# Fitting a minibinder to a Helicobacter protein surface

A surface that mixes aromatic rings, aliphatic side chains and charges poses a chemical problem: a binder must cover the oily parts while compensating any polar groups it takes out of water. Here that surface belongs to a Helicobacter protein, the large polyvalent protein-associated domain-containing protein, and the binder is a three-helix design of 90 residues.

Target sequence, possibly a single domain: MLEYQRKYSANRVKLEVGYEEEDLSGIEVVGKNGMDISLVSEYSKNILRQIAKNSNYKRVVISSTARTPRKQAEIMYNNIITNGLQKQRNTYEQPGQRVLDVYETQKKASKNKDEIIQAMTNKINELGASSVSTHCADFNIVNVVDIPHSSLGKNKEKFKSEAIKLLGKTNVLDENNCYHIVIHQQN

Starting binder: SMTPEEMKKEKELVELLNEVVEKIQKLLASPKPTEKELEELLEVFNEFEDRFLKLKAKMKEPSQIMKDMVQKRHHLLNQIIKIMAKIRKQ

Modelled complex:
Amino acid sequence: MLEYQRKYSANRVKLEVGYEEEDLSGIEVVGKNGMDISLVSEYSKNILRQIAKNSNYKRVVISSTARTPRKQAEIMYNNIITNGLQKQRNTYEQPGQRVLDVYETQKKASKNKDEIIQAMTNKINELGASSVSTHCADFNIVNVVDIPHSSLGKNKEKFKSEAIKLLGKTNVLDENNCYHIVIHQQN
Amino acid sequence: SMTPEEMKKEKELVELLNEVVEKIQKLLASPKPTEKELEELLEVFNEFEDRFLKLKAKMKEPSQIMKDMVQKRHHLLNQIIKIMAKIRKQ
Repeated sequence: MLEYQRKYSANRVKLEVGYEEEDLSGIEVVGKNGMDISLVSEYSKNILRQIAKNSNYKRVVISSTARTPRKQAEIMYNNIITNGLQKQRNTYEQPGQRVLDVYETQKKASKNKDEIIQAMTNKINELGASSVSTHCADFNIVNVVDIPHSSLGKNKEKFKSEAIKLLGKTNVLDENNCYHIVIHQQN
Repeated sequence: SMTPEEMKKEKELVELLNEVVEKIQKLLASPKPTEKELEELLEVFNEFEDRFLKLKAKMKEPSQIMKDMVQKRHHLLNQIIKIMAKIRKQ
């Protein structure tokens, strides 16, 4: 057994000391206007509740979530049908080009819509969903949510700073009048 | 079996974990932990988390240490949350 492996085992024992969990039961996490947030894991909802508790909010409002790889592929396919392949190519960086290459190959092989979308979905999963679009995520790896500034009011900077403390600054972006928050899953 | 590169990165990750655990134990034992001390802990923890996720994503088959870390990360975060609560209540 290597020395660093022994050190891990020793520290693992220290990590097993339990602590009493903070009560988060009074803090709601909801979709704006009843939007379905079932793609957001309970782990992610509890992280959001902890950020809210730390910043004195009793409610977290989610105005949007990232789209799944399947939904991303559907959007790209439909845009090709509506606007043409070249316009879609003009929209995406290199990882997106590889997904559009799959469309072309499958279309030339006379695959149907469902087969083409599934092949594009498989390619998005292979490349990593977030590399294809910042609005696409594999929800088994990350949960991505937008929280509107308007739902947080004048104290929104406190919410932001507490989010950064728990998640790190690269996982909390201030864009489009929302906080764009990325929560890595535990599996 | 692990590649030499994976073993090197796992070793570095364990060293970073040791630093996180030491800072947690120090702050849990402190009668009056400070926000600056918490910020220093959070910096090391976020570096550990980033490196852990990157290594986990690259491994074809996770090592036993990496599998154990998947479960223990939540425990680390819970301990940090307790420190944050202690400072908040001061």

All structures and binding outcomes here are computed, so experiments might tell a different story. Each variant makes one or more swaps in the parent, the best binder so far.

## Along the binder's three helices

If you try K56R+D68A in the binder, what outcome for binding do you anticipate?

Prediction: A steep decline. Binder D68 hydrogen-bonds to target Y8 and forms a salt bridge with target R12, whereas alanine merely rests against Y8. Binder H75 also loses target L15 and E16, while position 56 grazes target N187 either way. The lost carboxylate is a plausible cause, though neither swap is tested alone.

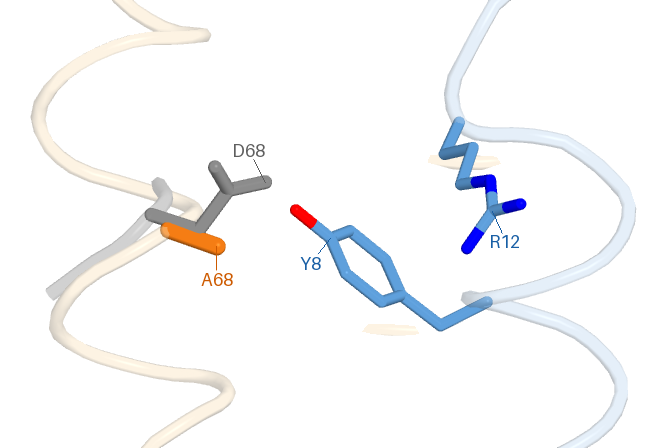
D68A beside target Y8 and R12, with the old side chain gray, the new one orange and target residues blue. These views use one predicted model apiece and draw its polar contacts as dashes; only those that persist from model to model count as bonds in the text.

True or false: with L28Y+K56S, the binder no longer binds as well as the parent.

Prediction: True, it should bind less well. Tyrosine reaches target L15 and Y19, where leucine has no lasting contact, and serine gives up a faint touch on target N187. Binder H75 loses its hydrogen bond to the target L15 backbone, so the added contacts may come at the expense of existing ones.

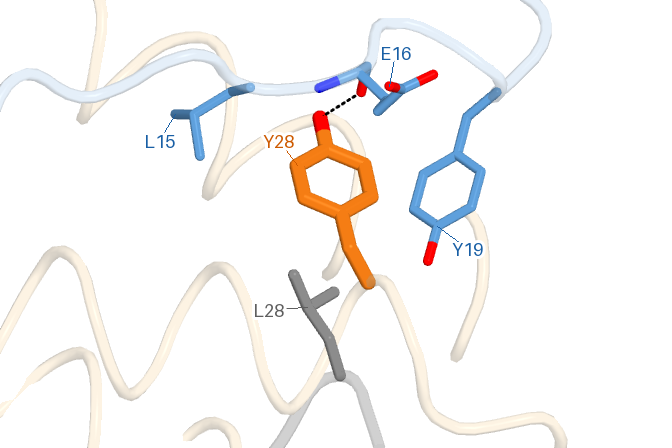
L28Y with target L15, E16 and Y19.

What consequence do you predict for target engagement with L42W+K82N?

Prediction: Probably far weaker engagement. In the parent, binder L42 lies against target K165 and binder K82 against target Y19. The variant cannot be placed reliably on the target, so its contacts offer no explanation.

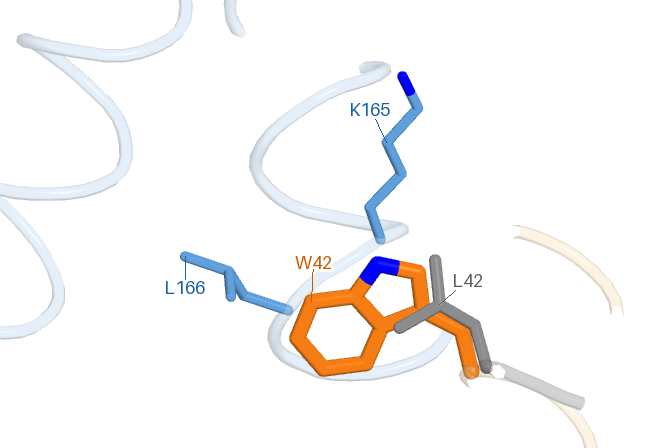
L42W overlaid on the parent's pose, near target K165 and L166.

## Around target E21, E22 and K165

What does N78R do to the binder's affinity?

Prediction: It raises the modelled affinity, and this variant becomes the parent. Asparagine has no stable partner, while the longer, positive arginine just reaches target E21. Binder E35 also gains a salt bridge to target K165. Charge attraction may help, although so light a touch on E21 is an incomplete explanation.

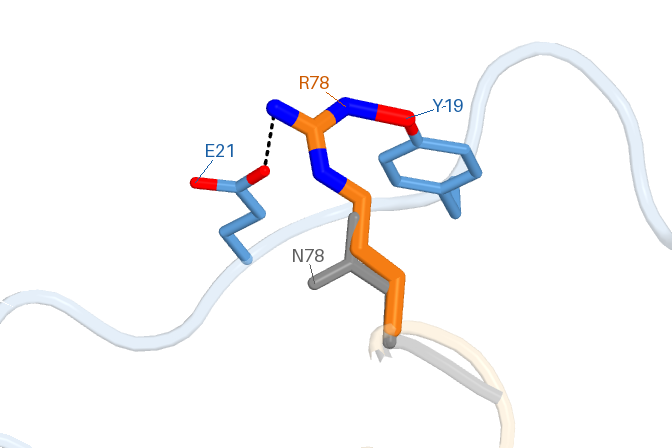
N78R with target Y19 and E21.

Might the M84L variant bind the target more poorly?

Prediction: Yes, much poorer binding is expected. Binder M84 nestles against target K165 and L166, and with leucine no dependable binding arrangement emerges. Both side chains are hydrophobic, which suggests that methionine's reach and unbranched flexibility matter.

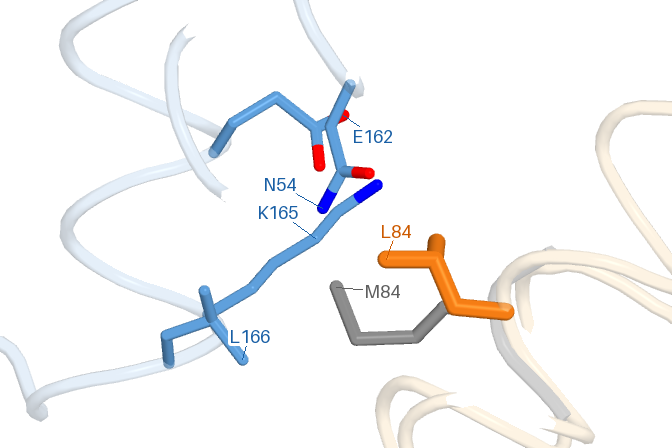
M84L overlaid on the parent's pose, near target N54, E162, K165 and L166.

Does A85K compromise recognition of the target?

Prediction: Yes, predicted recognition suffers badly. Alanine and lysine both touch target E22, but lysine makes no salt bridge with it. Farther away, binder D68 loses its hydrogen bond to target Y8, and binder K72 leaves that ring. The larger side chain may disturb how helix 3 sits.

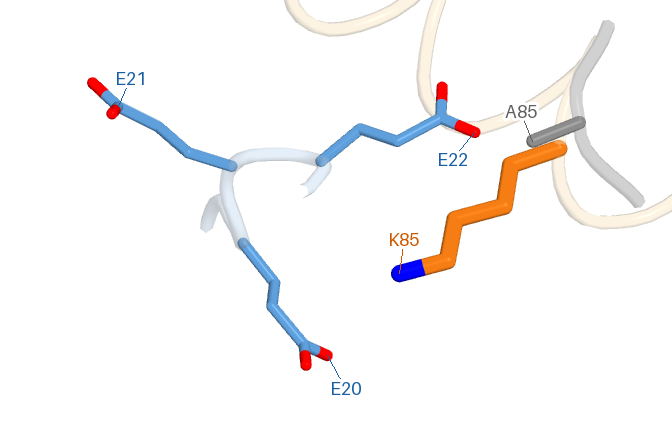
A85K with target E20, E21 and E22.

What would you anticipate for binding if you tried E35R?

Prediction: A decline. Binder E35 forms a salt bridge with target K165, and arginine puts a positive charge beside that lysine instead. Repulsion probably outweighs the gains elsewhere, including a hydrogen bond from binder H74 to target Y43.

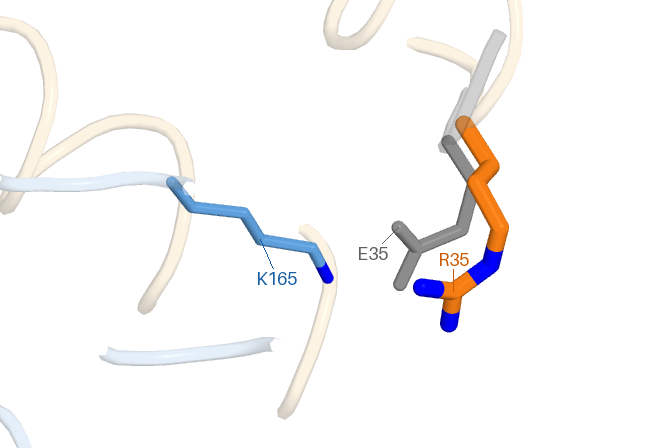
E35R with target K165.

## Facing the target's N-terminal helix

True or false: K11Y+K56I binds less well than the parent.

Prediction: True, computed binding is weaker. Binder position 11 leans on target Y4 as either lysine or tyrosine. Binder K56, however, hydrogen-bonds to the backbone of target N187 in this parent, which isoleucine's side chain cannot do. That loss may contribute, but the swaps' effects cannot be separated.

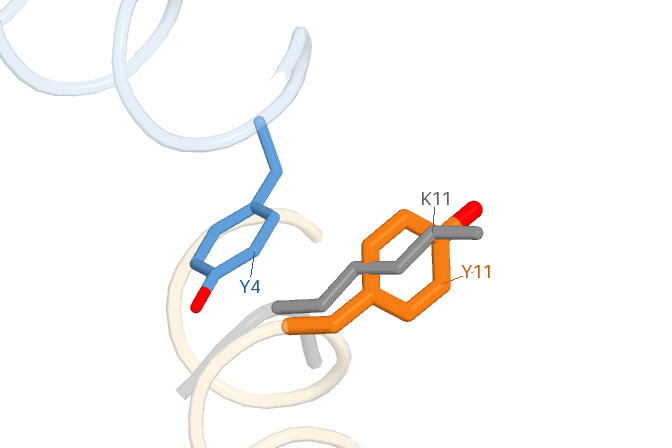
K11Y with target Y4.

How do you expect V21L+L53A to affect target engagement?

Prediction: Probably weaker engagement. At binder position 21, leucine trades valine's contact with target V13 for K14 and L15. Shortening binder L53 removes its contact with target H184, a loss that the rearranged packing may fail to repay.

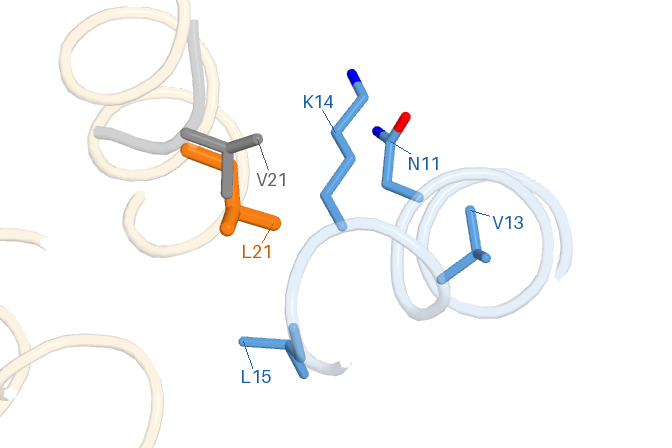
V21L with target N11, V13, K14 and L15.

What does Q25D do to affinity for the target?

Prediction: Nothing meaningful; modelled affinity holds steady, and the swap is not kept. Glutamine only brushes target K14, while aspartate settles against it and hydrogen-bonds to its backbone. The cost of stripping water from a carboxylate may cancel the benefit.

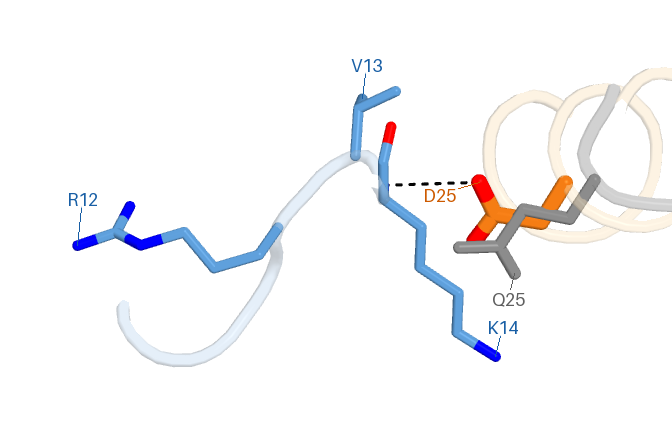
Q25D with target R12, V13 and K14.

## The patch at target K165 and L166

Should M84D be expected to bind more poorly?

Prediction: Yes, it should bind far more poorly. Aspartate replaces methionine's nonpolar bulk against target K165 and L166 with a short, charged group, and the binder's placement becomes uncertain. Taken with M84L, this suggests a need for both length and hydrophobicity, even beside a lysine.

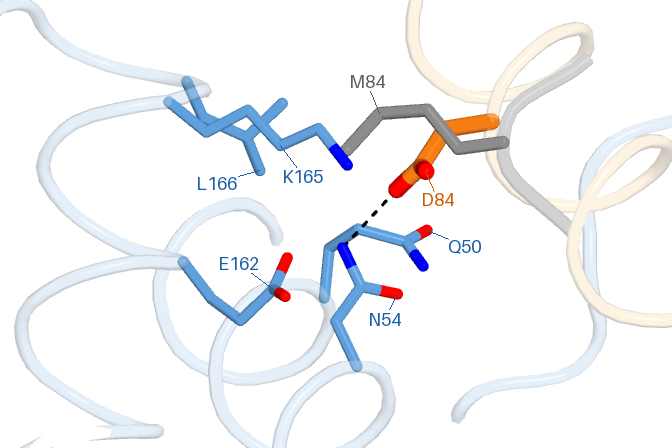
M84D overlaid on the parent's pose, near target Q50, N54, E162, K165 and L166.

## Target Y4, Y8 and R12

Does E10F compromise recognition?

Prediction: Yes, modelled recognition is poorer. Binder E10 lies against target Y4 and hydrogen-bonds to it. Phenylalanine lacks the oxygens for that bond and meets target M1 instead. Binder V14 and I65 also lose target Y8, so the disturbance appears to spread.

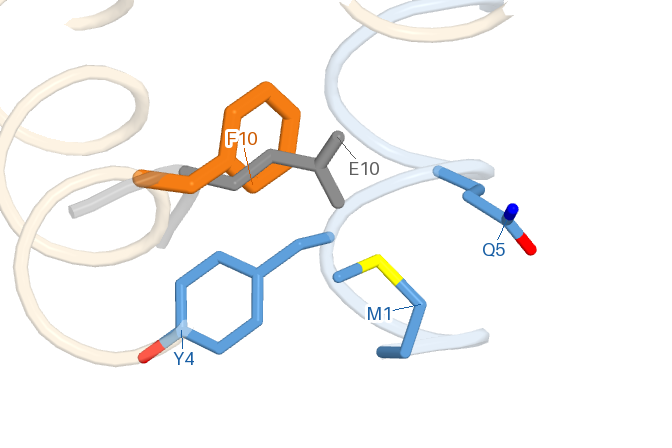
E10F with target M1, Y4 and Q5.

If you try L17F+K72D, what do you anticipate for binding?

Prediction: An improvement, and both swaps join N78R in the parent. Phenylalanine keeps leucine's contact with target Y8 and extends to N11 and R12. Where binder K72 simply touches target Y8, aspartate hydrogen-bonds to it in place of binder D68, forms a salt bridge with target R12 and contacts target L15. Broader packing and matched charges could both contribute, but neither is isolated.

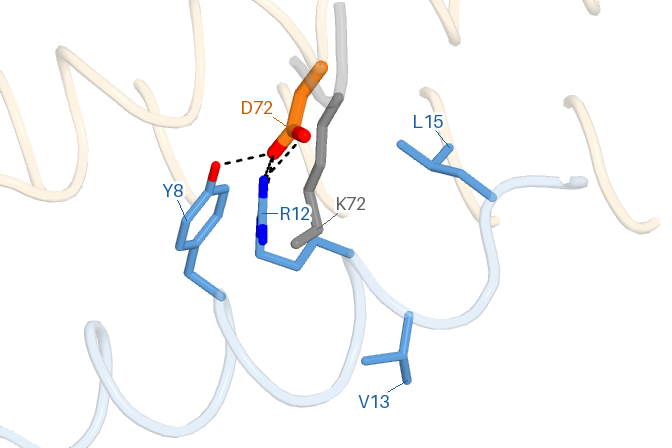
K72D with target Y8, R12, V13 and L15.

## Binder helix 2 and the start of helix 3

True or false: with L42D, binding falls below the parent's.

Prediction: True, weaker binding is expected. Both side chains touch target K165, but aspartate gains no salt bridge, and binder H74 loses target Y43. Lysine carries its charge on a long hydrocarbon stem, which leucine probably suits better.

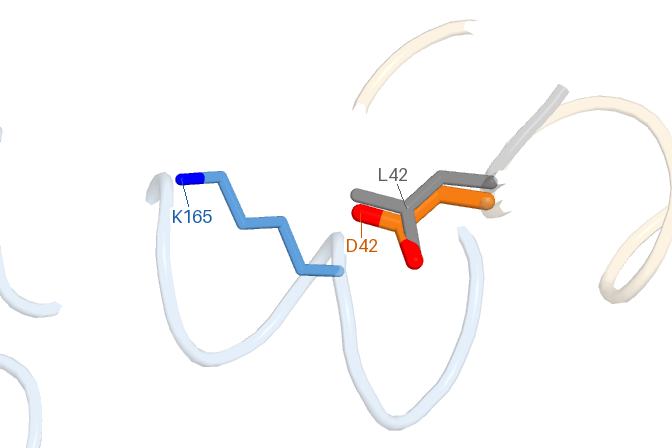
L42D with target K165.

What do you predict for target engagement with E35W+I65M?

Prediction: Probably much weaker engagement. Tryptophan forfeits the salt bridge to target K165 and finds no steady partner. Methionine keeps isoleucine's contacts with target Q5 and Y8 and adds Y4, but binder M7 and E10 lose their packing against Y4. Either swap, or both, could be responsible.

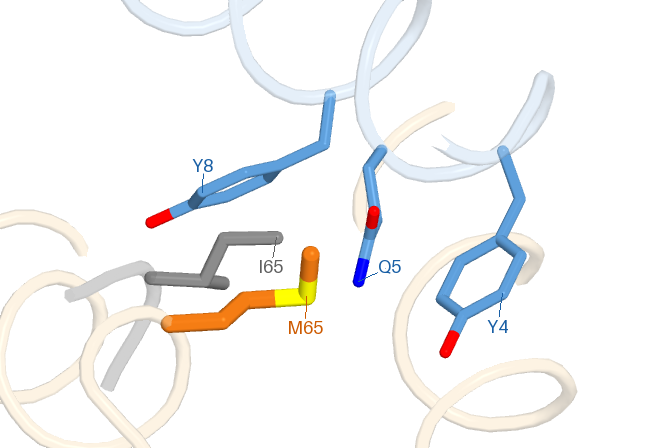
I65M with target Y4, Q5 and Y8.

What does N46H do to the binder's affinity?

Prediction: It raises the computed affinity, and the swap is kept. Asparagine only skims target I164, K165, L167 and G168. Histidine hydrogen-bonds to the K165 backbone and rests against L167 and G168. Its polar ring appears to supply both reach and a bonding partner where this target helix ends.

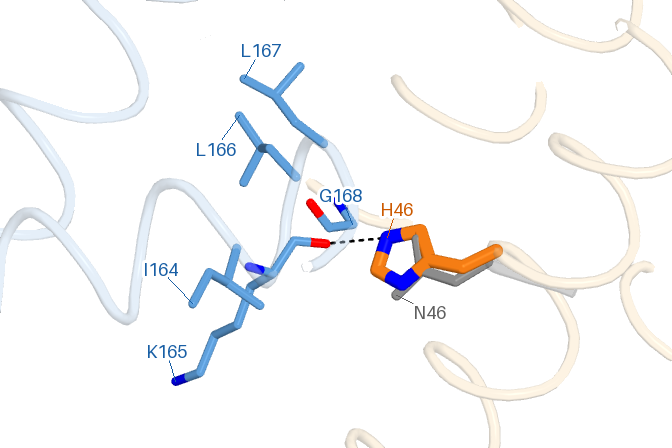
N46H with target I164, K165, L166, L167 and G168.

## The whole interface

The best design carries L17F+N46H+K72D+N78R and is predicted to bind far better than the starting binder.

Its sequence: SMTPEEMKKEKELVELFNEVVEKIQKLLASPKPTEKELEELLEVFHEFEDRFLKLKAKMKEPSQIMKDMVQDRHHLLRQIIKIMAKIRKQ

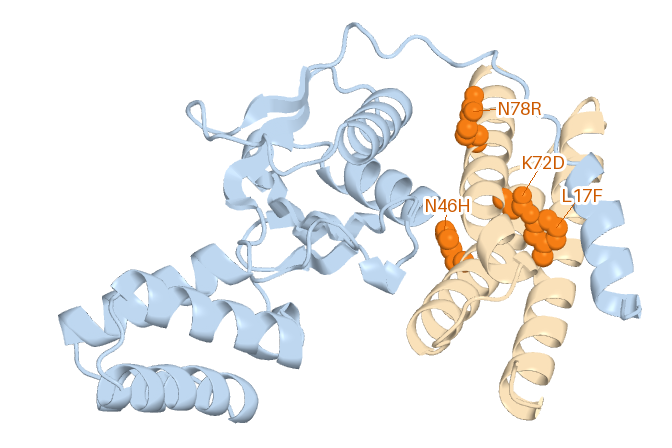
The final complex, with the target pale blue, the binder pale orange and side chains that differ from the start as orange spheres.

Along the target's N-terminal helix, the predictions favor nonpolar packing edged with polar partners. Binder V14, I65 and M69 surround target Y8, and binder E10 hydrogen-bonds to target Y4. An aromatic ring at binder position 17 and an acid at 72 are favored as a pair, both engaging target Y8 and R12.

Around target K165, they favor an acid at binder position 35, leucine at 42, a hydrogen-bonding ring at 46 and flexible methionine at 84. Near the target's acidic loop, they favor small alanine at binder position 85 and arginine at 78, which forms a salt bridge with target E21 in the final model. Keeping binder L53, K56 and D68 also looks prudent, though that evidence comes from paired swaps.

The predictions argue against a positive charge at binder position 35, phenylalanine at 10, and shorter or branched replacements at 84. They also discourage adding a charge merely because an opposite one is near, as with L42D and A85K, where no salt bridge forms.